Student: The binder covers a largely beta-strand surface, with flanking loops, on a bacterial trehalase-like N-terminal domain-containing protein.

The target sequence is MSKPIEEYGFIGNMLSGALVARDGSMDWLCLPRFDSDACFAALLGTSKHGYWRISPTGESNRPSRRYLPHAPILETTFETKGGIVTLVDFMPLSNDPERVDVVRLVQGV

The starting minibinder is RRIVIVMSLRYEKDDDGSKVPVFFLSAVVDEDAPGVEVEVRLRGDNRRLRIPVELDPEEAEDFLEIYERLAQ

Computed backbone of the complex, before any changes:
């Protein structure tokens, strides 16, 4: 059940990061740091290793993706019968060293 | 027409005083937000996952402002 590596985009906050597949599934994430145990690891082969998928209900065309020009913020665009749905993934920096956030925004047009 | 979903890592003390990572999944959903499917499974013990947790609307707006500023 592994996806090709080219299906993954990276997001991070300089301390850790995640890999998000084109279909909206976050299949790799370590928290709070890159060397921490992975809380999502479906990248290793199967969904039993954990994942976090967000995608529009129903069918969509193959999503397109882009990064914002100067930030590790990944936009995934789903074209659905009901319109365009954009999934935005990023890991903001926090002033609280004991809190790490992973943010996923969903926007419709 | 937006959904803000956040997974937050925080630490809680176990009965023996050790710090244990706990994952909080929280959200704010606008009226008329697009329909999405959300599937989440932690690696290992899902009992360290807390759902639902209401996301503070002010925090949600802060995250939206970060994205909107950088997307211009």
């Amino acid at each position: 059940m592994s996806k090709p590596i080219e299906e993954y985009g990276f997001i991070g906050n300089m301390l850790s990061g995640a890999l998000v597949a084109r279909d909206g599934s976050m299949d790799w994430l370590c928290l709070p740091r890159f060397d921490s145990d992975a809380c999502f690891a479906a990248l290793l082969g199967t969904s039993k290793h954990g994942y976090w998928r967000i995608s529009p209900t129903g069918e969509s065309n193959r999503p397109s993706r882009r990064y914002l020009p100067h930030a590790p913020i990944l936009e995934t665009t789903f074209e659905t019968k009901g319109g365009i749905v954009t999934l935005v993934d990023f890991m903001p920096l926090s002033n609280d060293p004991e809190r790490v956030d992973v943010v996923r925004l969903v926007q419709g047009v | 027409r937006r959904i803000v979903i956040v997974m937050s890592l925080r630490y809680e003390k176990d009965d023996d005083g050790s710090k244990v990572p706990v994952f909080f999944l929280s959200a704010v959903v606008d009226e008329d937000a697009p329909g999405v499917e959300v599937e989440v499974r932690l690696r290992g013990d899902n009992r360290r996952l807390r759902i639902p947790v209401e996301l503070d609307p002010e925090e949600a707006e802060d995250f939206l402002e970060i994205y909107e500023r950088l997307a211009q």

How do they meet?

Tutor: Binder strand 1 pairs with the target's backbone from Val100 to Val106, and strand 3 pairs with Tyr51 to Ser55. The binder's helix lies against target Leu68, Phe90 and Leu105. All structures and binding outcomes here are computer predictions, with nothing measured.

Student: What happens when the binder takes p.Glu39Gln and p.Arg43Glu?

Tutor: Predicted binding is about the same, so the starting design stays. Gln39 adds a hydrogen bond to target Tyr51, and Glu43 adds one to target His49. Both keep their backbone bonds, and the extra polar contacts bring no evident gain.

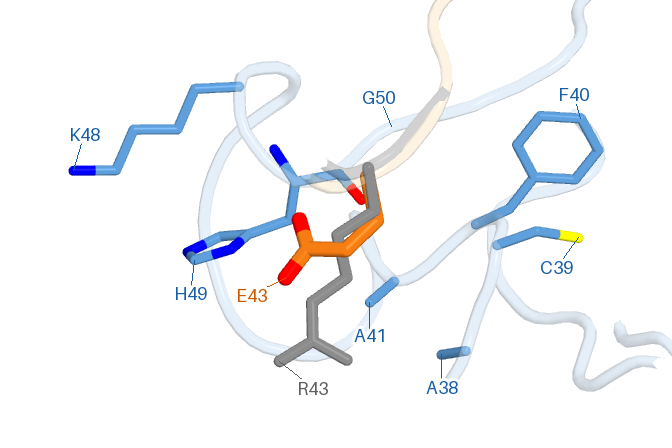
The binder's p.Arg43Glu near target Cys39 and His49, with the old side chain gray, the new one orange and target residues blue. Throughout, dashed lines are the polar contacts of just the one model drawn; a bond that most other predictions lack is treated as absent in the text.

Student: And p.Ile5Pro with p.Phe63His?

Tutor: The modelled interface deteriorates sharply. Pro5 keeps a backbone bond to target Arg104 but leaves Trp52. His63 hydrogen-bonds to target Asp101 and gives up Pro92. Proline fits strands poorly and histidine is more polar than phenylalanine, so either could be responsible.

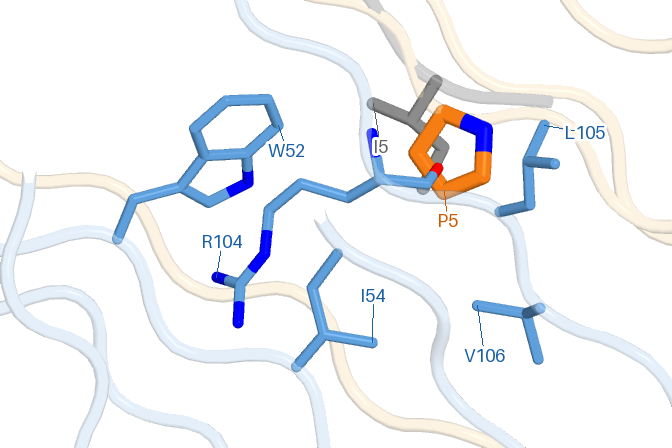
The p.Ile5Pro substitution beside target Trp52, Ile54 and Arg104.

Student: What about p.Arg1Lys and p.Ser8Leu?

Tutor: That design ranks lower. Lys1 lacks the backbone bond that arginine makes to target Gly108. Leu8 rests against target Asp101 but cannot hydrogen-bond to it as serine does. Either loss may matter.

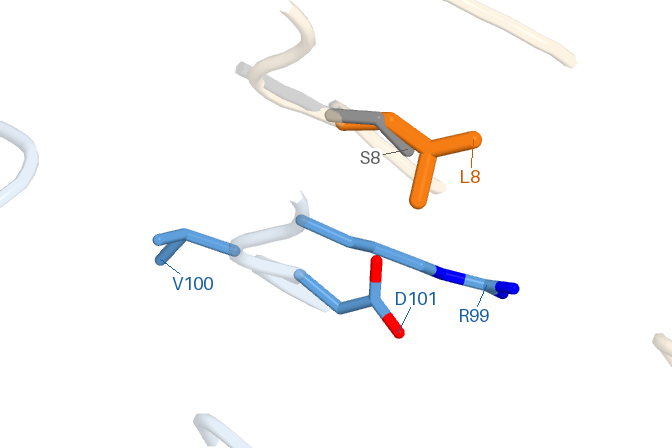
The p.Ser8Leu substitution near target Arg99, Val100 and Asp101.

Student: How do p.Arg1Gly and p.Val40Met fare?

Tutor: They come out ahead in the prediction, giving a new best design so far. Gly1 keeps the backbone bond to target Gly108, which needs no side chain. Met40 touches target Phe40 and Trp52, as valine does. Its longer, flexible chain may fit those rings better, though the credit cannot be divided between the substitutions.

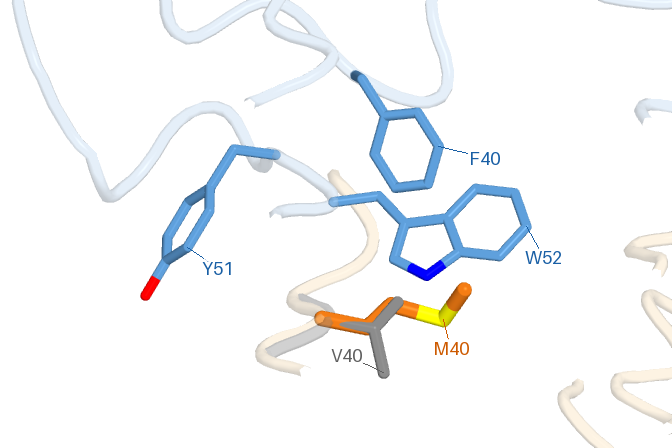
The p.Val40Met substitution with target Phe40, Tyr51 and Trp52.

Student: Building on that, what do p.Met7Tyr and p.Ser8Val do?

Tutor: The ranking hardly moves, and neither is kept. Tyr7 stays on target Trp52 but trades Phe40 for Ile54 and Val106. Its backbone partner changes from Val102 to Arg104, suggesting that the strand slides. Val8 replaces the hydrogen bond to target Asp101 with packing.

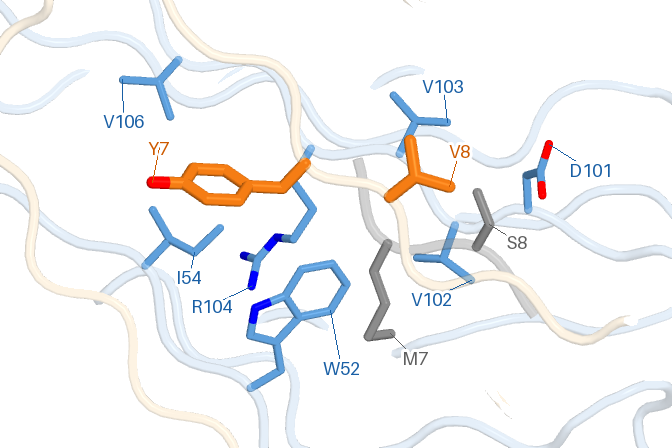
The p.Met7Tyr and p.Ser8Val substitutions near target Trp52, Asp101 and Arg104, with the old binder overlaid on the new pose.

Student: Suppose p.Met7Tyr comes with p.Arg43Ala?

Tutor: Predicted binding is essentially unchanged, so the best design so far stands. Here Tyr7 retains the bond to target Val102 and reaches Leu29, Leu31 and Cys39 as well as Trp52. Ala43 loses arginine's packing but keeps the backbone bond to target Cys39. The arginine may be dispensable, or the changes may cancel.

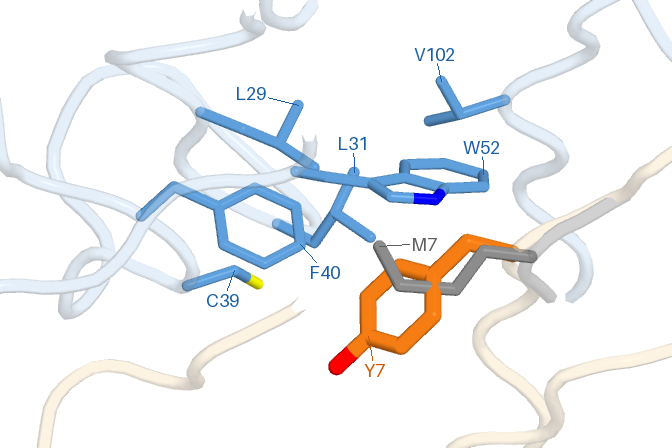
The p.Met7Tyr substitution among target Leu29, Leu31, Cys39 and Trp52.

Student: What of p.Val6Ala and p.Phe63Met?

Tutor: The design is predicted to bind more weakly. Ala6 loses valine's contacts with target Asp101 and Val103, and Met63, like histidine earlier, misses target Pro92. Both probably leave this patch less well filled.

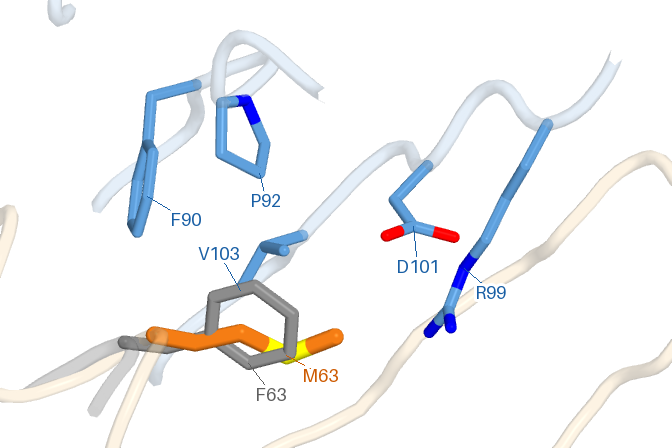
The p.Phe63Met substitution facing target Phe90, Pro92 and Val103.

Student: And p.Gly35Glu with p.Arg41Pro?

Tutor: This pair comes out behind in the prediction. Glu35 keeps the backbone bond to target Thr57 and also leans on it. Pro41 still bonds to target Tyr51 but no longer reaches Lys48 or Gly50. Lost reach, or backbone strain at either position, could explain the drop.

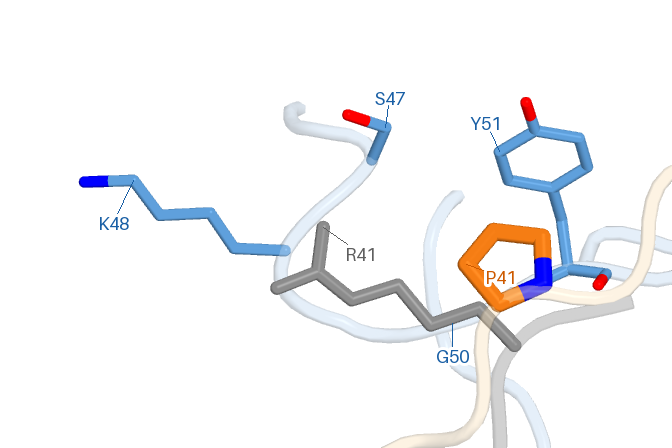
The p.Arg41Pro substitution near target Lys48, Gly50 and Tyr51.

Student: How about p.Val36Trp and p.Arg41Phe?

Tutor: Predicted binding is weaker. Valine at 36 nestles against target Ile54, Ser55 and Val106, whereas tryptophan only grazes the surface, perhaps because it is too bulky. Phe41 preserves arginine's contacts, which casts suspicion on Trp36 without isolating it.

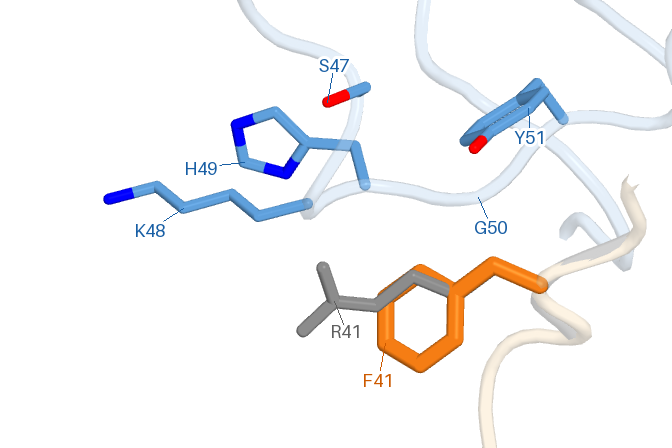
The p.Arg41Phe substitution alongside target Lys48, Gly50 and Tyr51.

Student: What comes of p.Ile5Leu and p.Gly44Glu?

Tutor: The modelled interface deteriorates. Leu5 keeps its contacts with target Trp52 and Arg104 and adds Ile54, while position 44 has no lasting target contact either way. Binder Val36 loses target Val106, but the cause is unclear. Isoleucine's preference for strands, or glycine's freedom in a loop, may count.

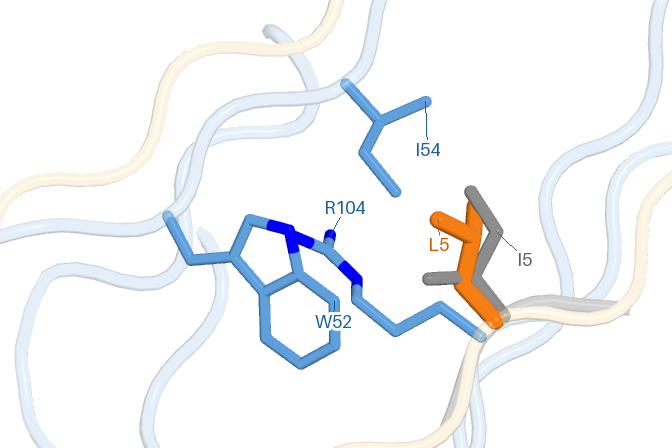
The p.Ile5Leu substitution next to target Trp52, Ile54 and Arg104.

Student: And p.Ser8Val with p.Tyr11Trp?

Tutor: The modelled interface improves, and this becomes the best design so far. Tyrosine at 11 only brushes the target, but tryptophan lies against Leu31, Pro32 and Glu98 and makes a backbone bond to Val100. Val8 packs against target Asp101. The pose shifts, with binder Ile3 now pairing with target Gly108 and binder Ile5 with Val106. The larger ring plausibly anchors this arrangement, although valine's liking for strands may also help.

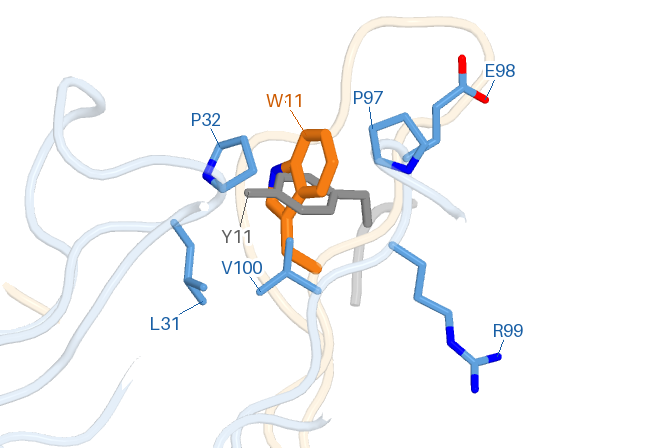
The p.Tyr11Trp substitution near target Leu31, Pro32 and Glu98, with the old binder overlaid on the new pose.

Student: From there, what do p.Gly44Pro and p.Asp45Arg do?

Tutor: The design ranks far lower. Neither position holds onto the target before or after, so direct contacts do not explain it. Proline may distort the loop, or the charge reversal may unsettle it. Elsewhere, binder Met7 loses its packing against target Arg104.

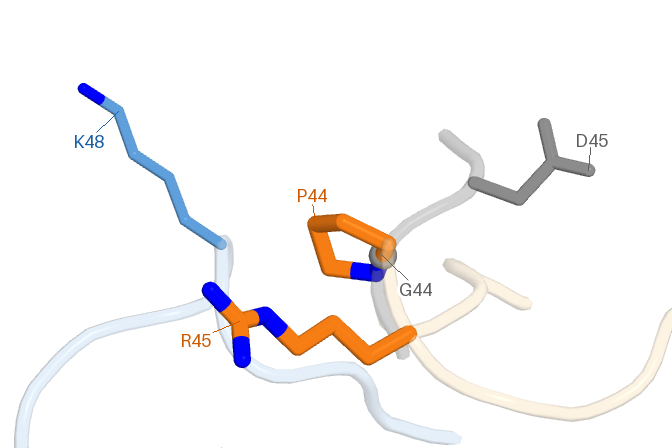
The p.Gly44Pro and p.Asp45Arg substitutions with target Lys48, the old binder overlaid on the new pose.

Student: What about p.Gly35Glu with p.Glu61Arg?

Tutor: Weaker binding is predicted. Glu35 retains the backbone bond to target Thr57, and position 61 makes no stable contact with either side chain. Binder Pro34 loses target Gly82. Both designs with Glu35 fall behind, hinting that this loop prefers glycine, though each carries another substitution.

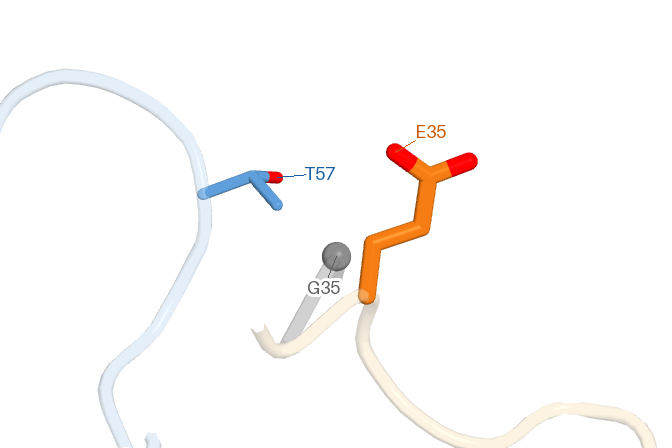
The p.Gly35Glu substitution beside target Thr57.

Student: And p.Met7Tyr together with p.Asp32Gly?

Tutor: They come out behind in the prediction. Tyr7 keeps target Trp52 and Ile54, exchanging packing on Arg104 for Val106. Position 32 stays off the target, while binder Lys13 loses its salt bridge to target Glu98. Since tyrosine is tolerated in earlier designs, the cost may come from Gly32 or the changed surroundings.

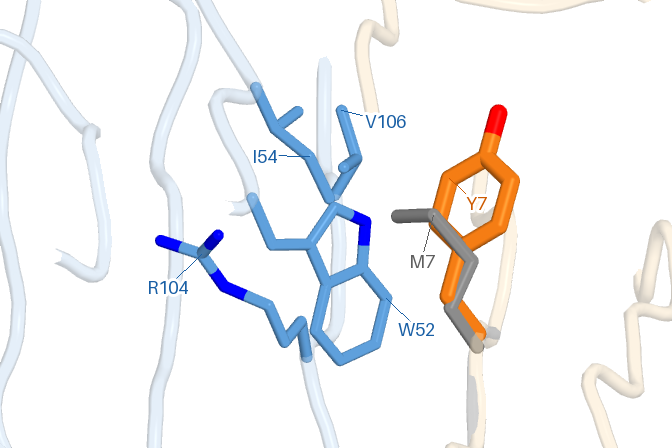
The p.Met7Tyr substitution with target Trp52, Ile54, Arg104 and Val106.

Student: How do p.Glu39Met and p.Leu42Phe compare?

Tutor: They are roughly level in the prediction and are not carried forward. Met39 gives up packing on target Tyr51 but keeps the backbone bond to Arg53. Phe42 touches target Phe40, as leucine does. As with glutamine earlier, position 39 seems to contribute mainly through its backbone.

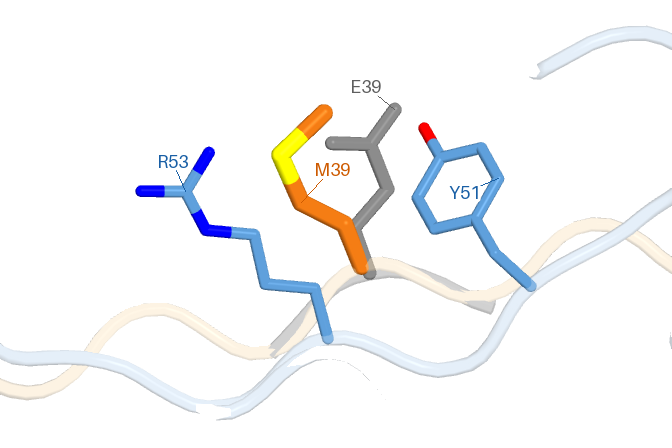
The p.Glu39Met substitution near target Tyr51 and Arg53.

Student: What happens with p.Met7Tyr and p.Pro52Arg?

Tutor: Predicted binding is much weaker. Tyr7 makes the same contacts as it does alongside Gly32, and binder position 52 has no persistent target contact. The steeper fall suggests that Pro52 supports the binder's own shape, though the contacts cannot establish that.

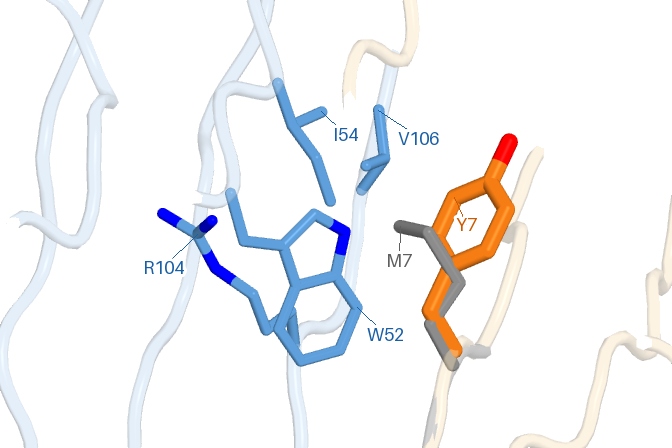
The p.Met7Tyr substitution among target Trp52, Ile54 and Val106.

Student: And p.Glu59Lys with p.Tyr67Val?

Tutor: The modelled interface deteriorates markedly. Tyr67 spans target Leu68, Glu75, Val88, Leu105 and Gln107, and hydrogen-bonds to Glu75. Valine reaches only Leu105, and binder Phe63 also loses target Phe90 and Pro92. Lys59 gives up only a faint contact with target Arg99, so the missing ring is the likelier cause, although charge repulsion could contribute.

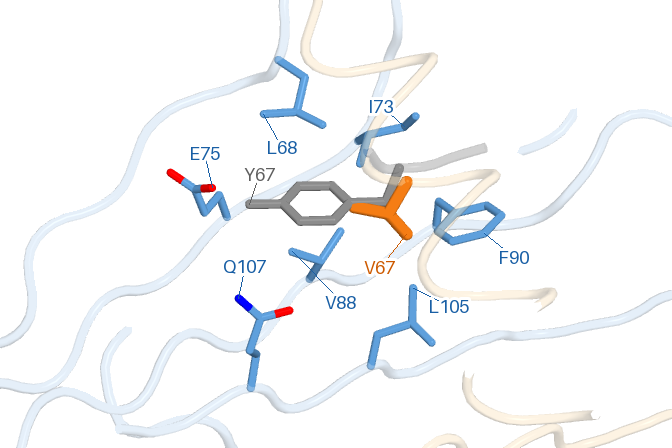
The p.Tyr67Val substitution facing target Leu68, Glu75, Val88 and Leu105.

Student: What do p.Ile5Met and p.Arg41Glu give?

Tutor: That design is predicted to bind far more weakly. Met5 adds target Ile54 and Glu41 adds target Gly50, both keeping their backbone bonds. However, binder Ile3 loses target Gly108 as the pairing at the strand's end rearranges. Losing a branched strand residue or reversing the charge might be responsible, and the added contacts evidently do not compensate.

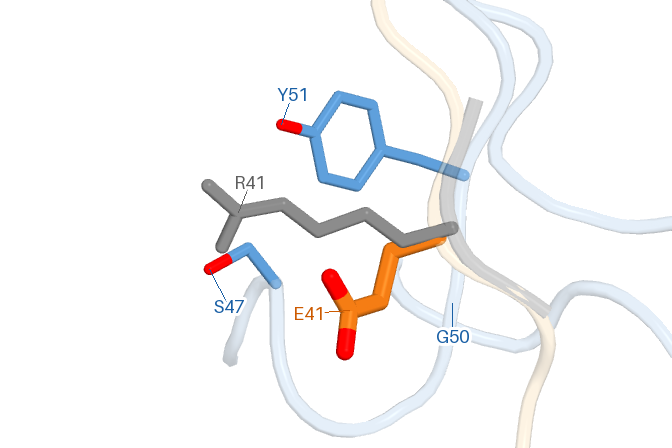
The p.Arg41Glu substitution near target Ser47, Gly50 and Tyr51.

Student: Which design is best overall?

Tutor: The one carrying p.Arg1Gly, p.Ser8Val, p.Tyr11Trp and p.Val40Met. It ranks higher than the start, and its interface is predicted with confidence.

Its sequence is GRIVIVMVLRWEKDDDGSKVPVFFLSAVVDEDAPGVEVEMRLRGDNRRLRIPVELDPEEAEDFLEIYERLAQ

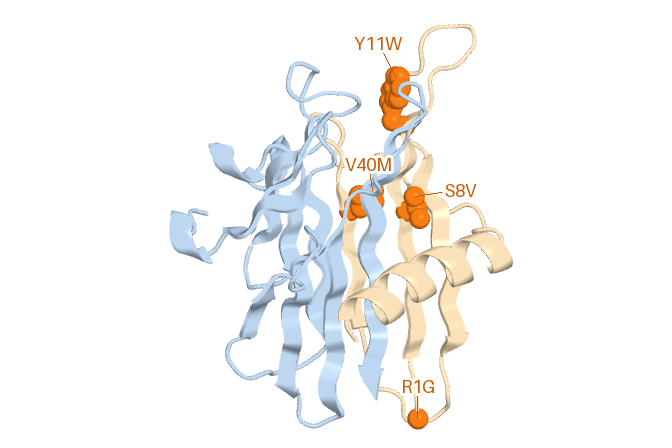
The whole final complex, with the target pale blue, the binder pale orange and side chains that differ from the start as orange spheres.

Student: So what does this target want from a binder?

Tutor: The predictions favor backbone pairing along both exposed strand edges, with hydrophobic side chains between them. Binder Met7, Leu9, Phe23 and Met40 gather around target Trp52, and Leu9, Met40 and Leu42 cover target Phe40. A large aromatic at binder position 11 suits target Leu31 and Pro32. On the helix, the predictions favor phenylalanine at 63, against target Phe90 and Pro92, and tyrosine at 67, whose ring covers hydrophobic residues while its hydroxyl can reach target Glu75.

Binder positions 39 and 43 appear tolerant. With the caution that substitutions come in pairs, the predictions favor keeping branched Ile5 and Val36, along with Gly35 and Arg41. They argue against proline in the pairing strands, bulk at 36, smaller side chains at 6, 63 or 67, and casual changes to loop residues such as Gly44 and Pro52, even though these lie off the target.